Designing a minibinder against a GUN4 domain-containing protein

The target was a GUN4 domain-containing protein from Nostocales.

Target sequence: MTAELTLVSHTSGIDYRKLQELLAEQKWQEADRETYSTMLKICEREEEGWLDDGEIKRFPRHDLYIINKLWVQYSEGRFGFSVQQRIWQAKKDCKRFAYKVGWLPSLVNHEWVKYEEYTFSLDAPKGHFPSICRLVGLDSTNLSGVQHRVKIFLSRY

Starting binder sequence: SFSPRMKELLLQLLYEPDDKEVARIMREMRREEGLDDGEDEDEEGYEINPDELERYFDMVNELLNQ

Every structure and effect reported here was computed by modelling the interface, and none was measured.

The first design carried Phe57→Asn and was predicted to impair binding severely relative to the starting binder, which remained the template, meaning the best design so far. Phe57, in the binder's third helix, had rested against target Arg61, His62 and Tyr65. With asparagine, the binder could not be placed reliably. A small polar amide is probably a poor substitute for a broad ring among these large, flat side chains.

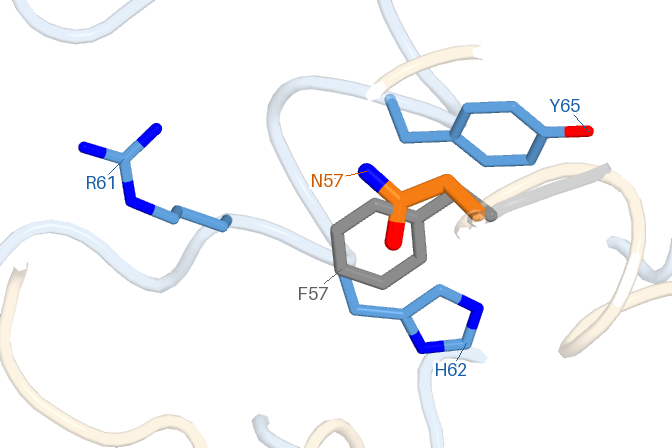
Phe57→Asn laid onto the template's pose near target Arg61, His62 and Tyr65, with the old side chain gray, the new one orange and target residues blue. In every panel, a dashed line is a polar contact in that particular model; the text counts only contacts that most of the models share.

Asn61→His, one helical turn further along, gave a large predicted loss. Binder Asn61 had hydrogen-bonded to the backbone of target Glu4 and Thr6 and to the Thr6 side chain, while touching Leu5. No dependable complex emerged with histidine, whose rigid ring may be unable to reproduce the amide's bonding geometry.

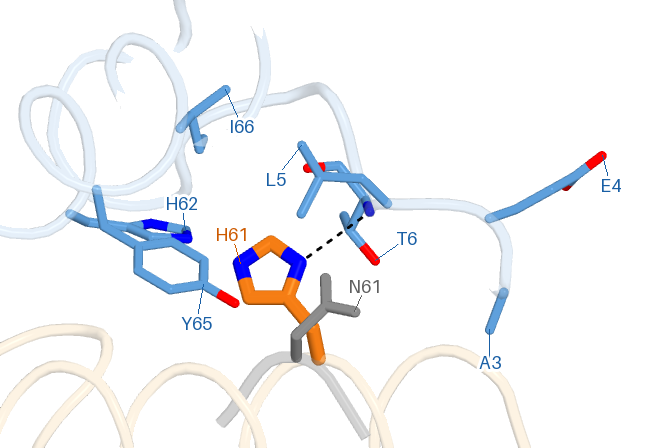
Asn61→His beside target Glu4, Leu5 and Thr6.

With Ile48→Leu/Asn61→Trp, computed binding went down sharply, and the binder's placement was uncertain. Ile48, in a binder loop, had only grazed target Arg61. Replacing the hydrogen-bonding Asn61 with a bulky indole is the likelier cause, although the pair does not separate the two effects.

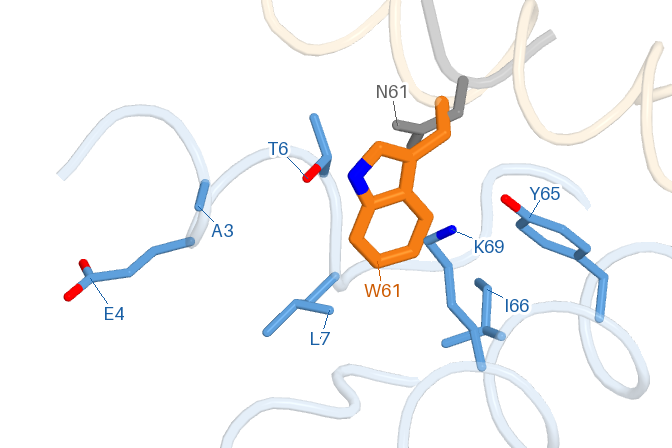
Asn61→Trp among target Glu4, Thr6, Leu7 and Tyr65.

Phe57→Val was predicted to be very harmful, and it yielded no trustworthy arrangement of the two proteins. Valine is hydrophobic, but short and poorly suited to helices. Covering target Arg61, His62 and Tyr65 thus seems to take more than a nonpolar side chain.

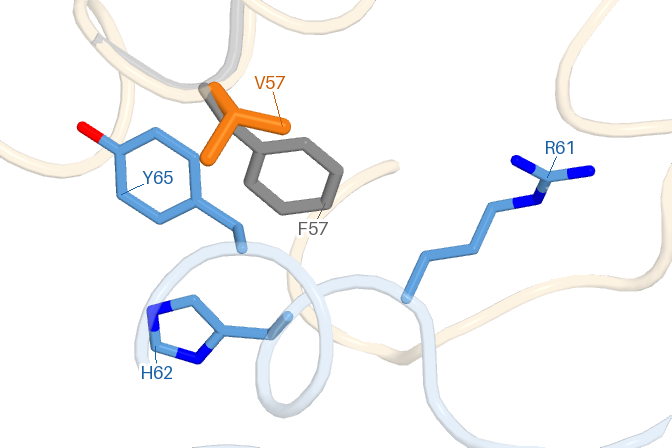
Phe57→Val laid onto the template's pose near target Arg61, His62 and Tyr65.

Leu53→Ile/Asn61→Gln left predicted affinity about the same, and the template was kept. In the third helix, isoleucine leaned on target Arg61 as leucine had. Gln61 gave up the hydrogen bonds to Glu4 and Thr6, instead bonding to His62 and lying against Leu5, Thr6 and Tyr65. Elsewhere, binder Tyr15 reached target His10 and binder Asn65 bonded to Thr6, while binder Leu14 and Glu16 lost Thr11 and Glu54 lost Tyr65. These gains and losses may have cancelled.

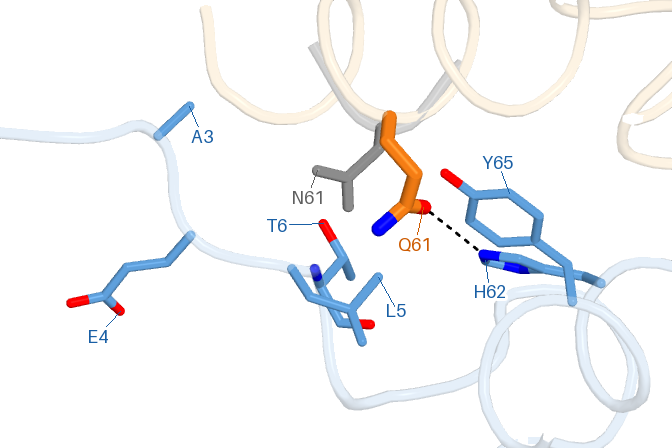
Asn61→Gln with target Glu4, Leu5, Thr6, His62 and Tyr65.

Phe57→Tyr/Asp58→Trp brought a steep predicted loss, with no credible bound structure. Tyrosine added a hydroxyl to the ring that had met target Arg61, His62 and Tyr65. Tryptophan replaced a carboxylate that had hydrogen-bonded to Tyr65 and formed a salt bridge with Lys69. Crowding or the lost polar bonds could be responsible, and neither mutation can be blamed individually.

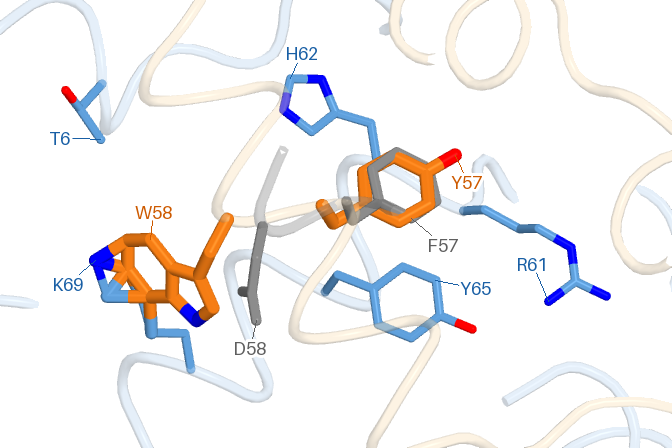
Phe57→Tyr/Asp58→Trp near target Arg61, His62, Tyr65 and Lys69.

Leu53→Met/Glu54→Gln was predicted to improve binding and became the template. Met53 retained the contact with target Arg61. Its helical neighbor Glu54 had lain against Tyr65 and Lys69, forming a salt bridge with the lysine, whereas Gln54 only brushed these residues and Ser82. Binder Tyr15 gained contact with target His10, and binder Glu16 left Thr11. Flexible methionine may fit the arginine better, but the contacts do not clearly explain the gain. They do suggest that this salt bridge was dispensable.

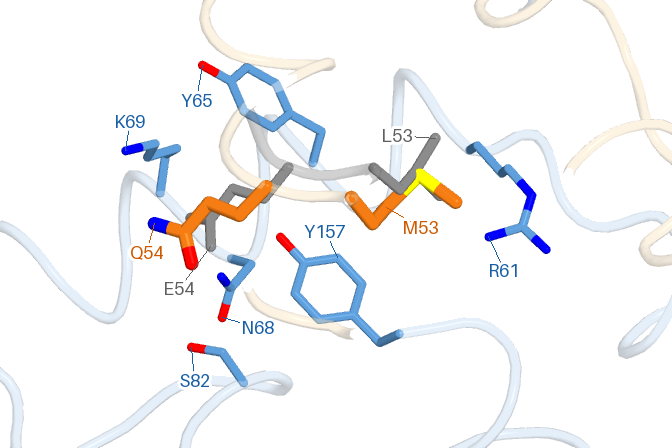
Leu53→Met/Glu54→Gln with target Arg61, Tyr65, Lys69 and Ser82.

Predicted affinity decreased with Tyr15→Ser/Asp51→Lys. Tyr15, in the binder's first helix, had covered target His10 and Thr11, and Asp51, in the third, had lightly touched Arg86. Neither replacement held a lasting contact, though binder Glu16 now engaged target Thr11 and Pro60. Losing the ring, placing a positive charge near an arginine, or both could account for the decrease.

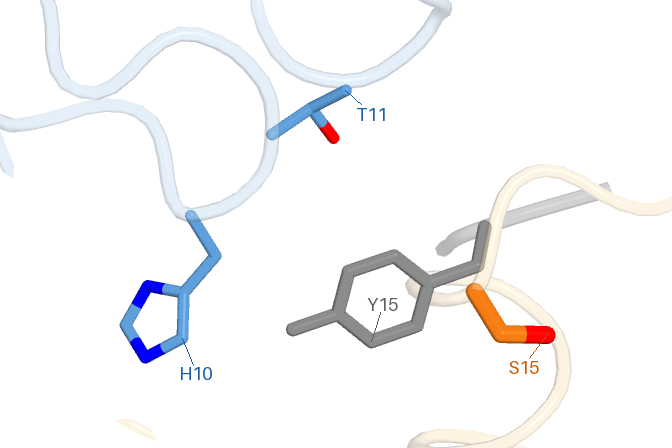
Tyr15→Ser beside target His10 and Thr11.

Leu14→Ile/Asp19→Trp was predicted to impair binding greatly. Leu14, in the first helix, had nestled against target His10 and His62, while isoleucine kept neither contact and made only a backbone hydrogen bond to Thr11. Asp19, in the second helix, had formed salt bridges with target Arg61 and Arg156, whereas tryptophan merely lay against Arg156. A nonpolar fit and a charge match disappeared together, and both may have mattered.

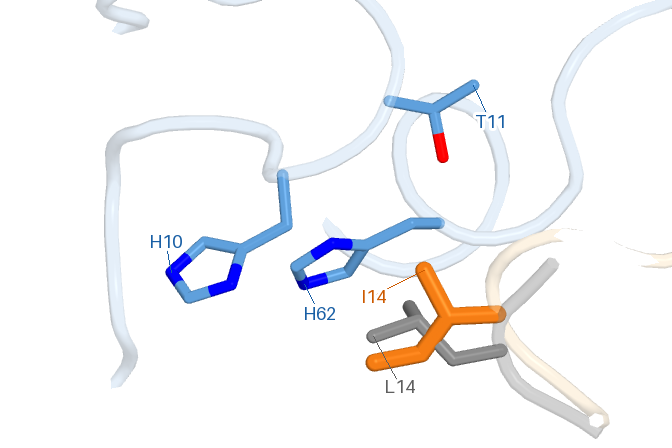
Leu14→Ile with target His10, Thr11 and His62.

Computed binding fell far below the template's with Leu14→Gly/Asp51→Phe, and the model found no convincing placement. Glycine removed the side chain that had met target His10 and His62, and it also tends to weaken helices. Phenylalanine removed the negative charge near Arg86. Since that contact had been faint, position 14 is the stronger suspect.

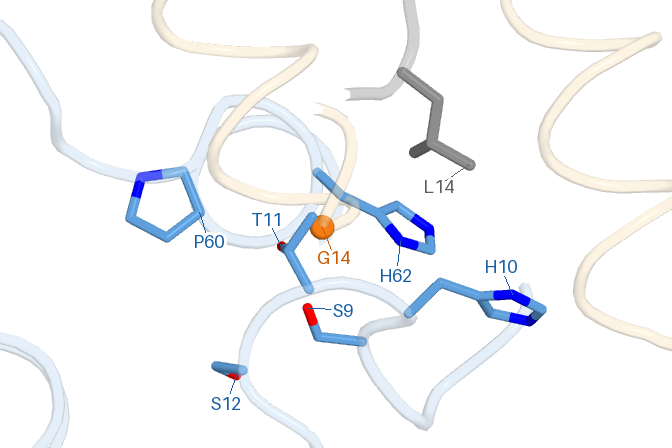
Leu14→Gly laid onto the template's pose near target His10, Thr11 and His62.

Leu14→Phe alone caused a large predicted loss and left the complex poorly defined. A ring might seem a good partner for target His10 and His62, but it may be too large or rigid here. Together with the isoleucine and glycine designs, this suggests a preference for leucine's particular shape.

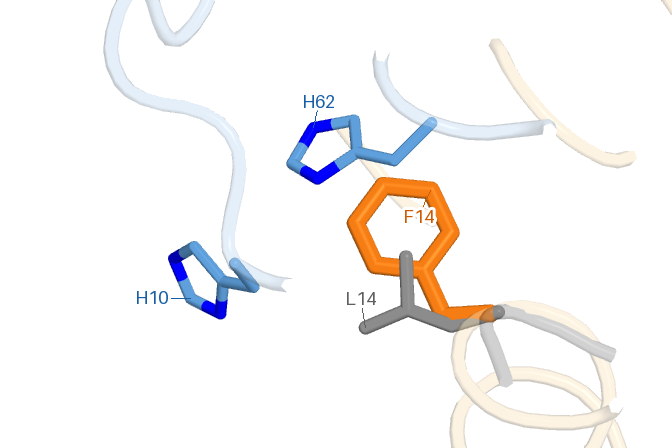
Leu14→Phe beside target His10 and His62.

Glu16→Asp/Pro50→Ile was predicted to be harmful. In a binder loop, Asp16 touched target Thr11, where Glu16 had held no persistent contact. Early in the third helix, Ile50 reached Ser82 and Tyr157 in addition to proline's partner, Gln85. However, binder Tyr15 came away from target His10. That loss, or the removal of proline's backbone restraint, may have outweighed the added contacts.

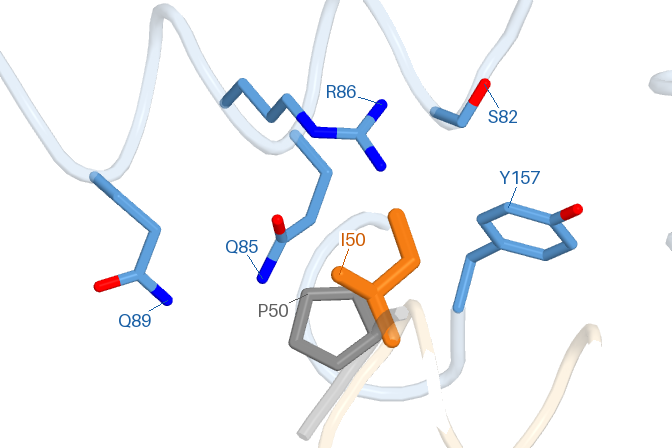
Pro50→Ile with target Ser82, Gln85 and Tyr157.

With Asn61→Gln/Leu64→Met, predicted affinity decreased steeply. Gln61 still hydrogen-bonded to target Thr6 and touched Tyr65, but lost Glu4 and Leu5. Met64, late in the third helix, met His10 just as leucine had. Glutamine had been tolerated alongside Ile53 in an earlier template, so the loss may reflect Met64 or the combination. The modest contact changes do not explain its size.

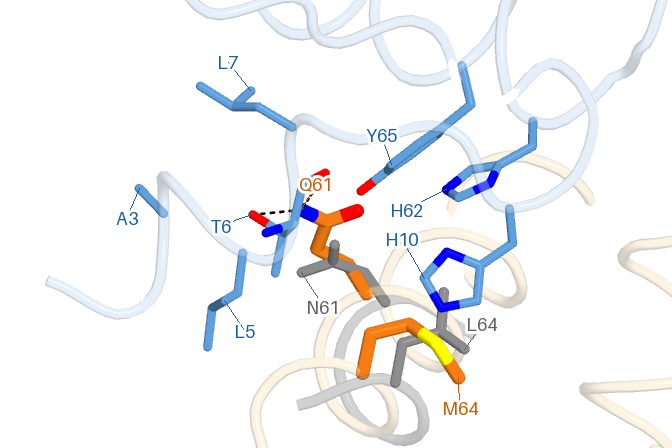
Asn61→Gln/Leu64→Met with target Leu5, Thr6, His10 and Tyr65.

Met53→Arg was predicted to be highly harmful, and no reliable docking resulted. Leucine, isoleucine and methionine had all lain against target Arg61. An arginine here would bring like charges together, with target Arg156 also nearby, so repulsion is a plausible explanation.

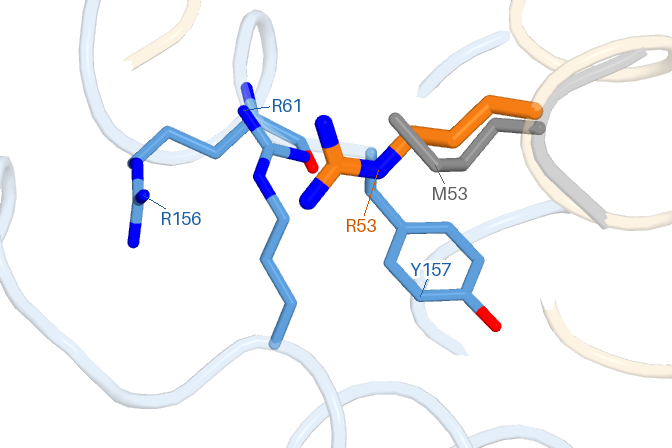
Met53→Arg laid onto the template's pose near target Arg61, Arg156 and Tyr157.

Val22→Ala produced a predicted gain and was carried forward. Both side chains, in the binder's second helix, made only glancing contact with target Arg61, so the contacts offer no explanation. Alanine favors helices more than valine does and may have steadied this segment.

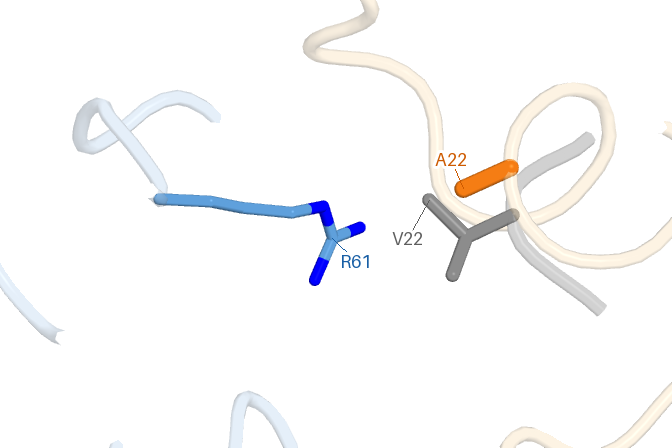
Val22→Ala near target Arg61.

Glu28→Lys/Gln54→Asp was predicted to be harmless but no real improvement, so it was not adopted. Position 28, in the second helix, stayed clear of the target with either charge. Gln54 had skimmed target Tyr65, Asn68, Lys69, Ser82 and Tyr157, whereas Asp54 formed a salt bridge with Lys69 and a hydrogen bond to Tyr157. Either these bonds added little or Lys28 offset them.

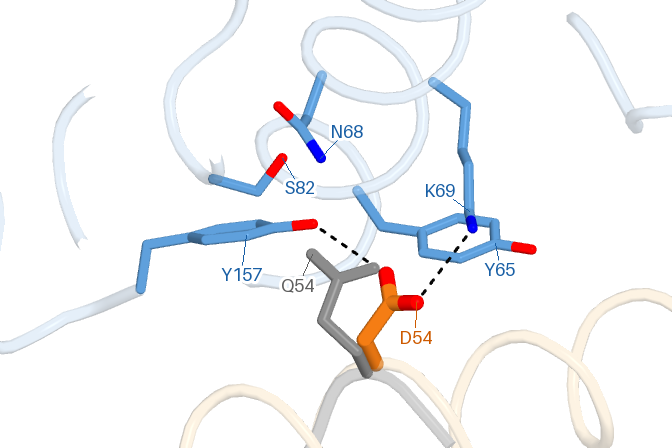
Gln54→Asp with target Tyr65, Asn68, Lys69, Ser82 and Tyr157.

Computed binding went up with Glu52→Asp/Gln54→Asp, which became the template. Position 52, in the third helix, had no sustained target contact before or after. Asp54 again replaced glutamine's loose contacts with a hydrogen bond to target Tyr157, this time without the Lys69 salt bridge. Binder Asp19, Ile48 and Pro50 settled against target Arg156, Tyr157 and Ser82, respectively, while binder Pro17 lost a backbone hydrogen bond to Arg156. The binder may have seated better around Tyr157, but Asp54 cannot take sole credit, having brought no gain when paired with Lys28.

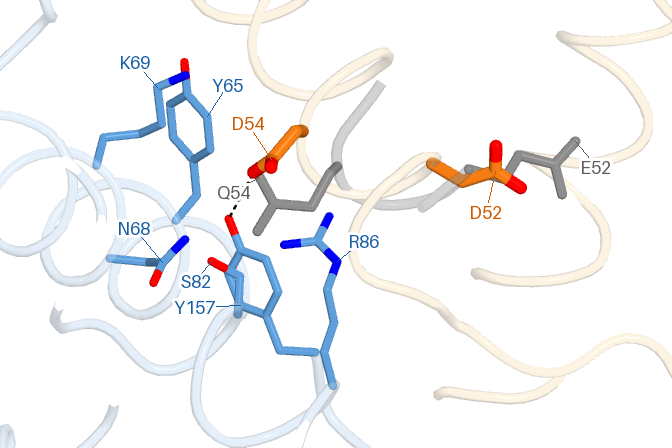
Glu52→Asp/Gln54→Asp with target Lys69, Ser82, Arg86 and Tyr157.

This last template was the best design overall. It differed from the start by Val22→Ala/Glu52→Asp/Leu53→Met/Glu54→Asp, and it had much better predicted binding and a confidently modelled interface.

Final binder sequence: SFSPRMKELLLQLLYEPDDKEAARIMREMRREEGLDDGEDEDEEGYEINPDDMDRYFDMVNELLNQ

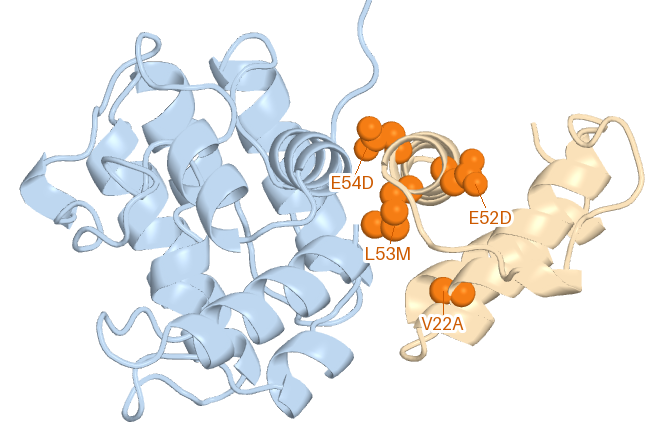
The final complex, with the target pale blue, the binder pale orange and the side chains that differ from the start as orange spheres.

For this target, the predictions favor keeping binder Phe57 against target Arg61, His62 and Tyr65, and binder Leu14 against target His10 and His62. They favor an amide at binder position 61, most dependably asparagine, to hydrogen-bond with the target's Glu4 to Thr6 loop. Position 53 suits an uncharged, nonpolar side chain such as methionine, which in the final model met target Arg61 and Tyr157. The best combination also had a small alanine at 22, aspartate at 52, and an aspartate at 54 bonded to Tyr157.

With less certainty, because they were changed only in pairs, the predictions favor acidic binder residues facing the target's positive charges: Asp19 toward Arg61 and Arg156, Asp51 toward Arg86, and Asp58 toward Lys69. The same caution applies to keeping binder Tyr15 and Leu64 against target His10, and binder Pro50 beside target Gln85. The predictions disfavor small side chains at binder position 57, rings at 14 or 61, and a positive charge at 53.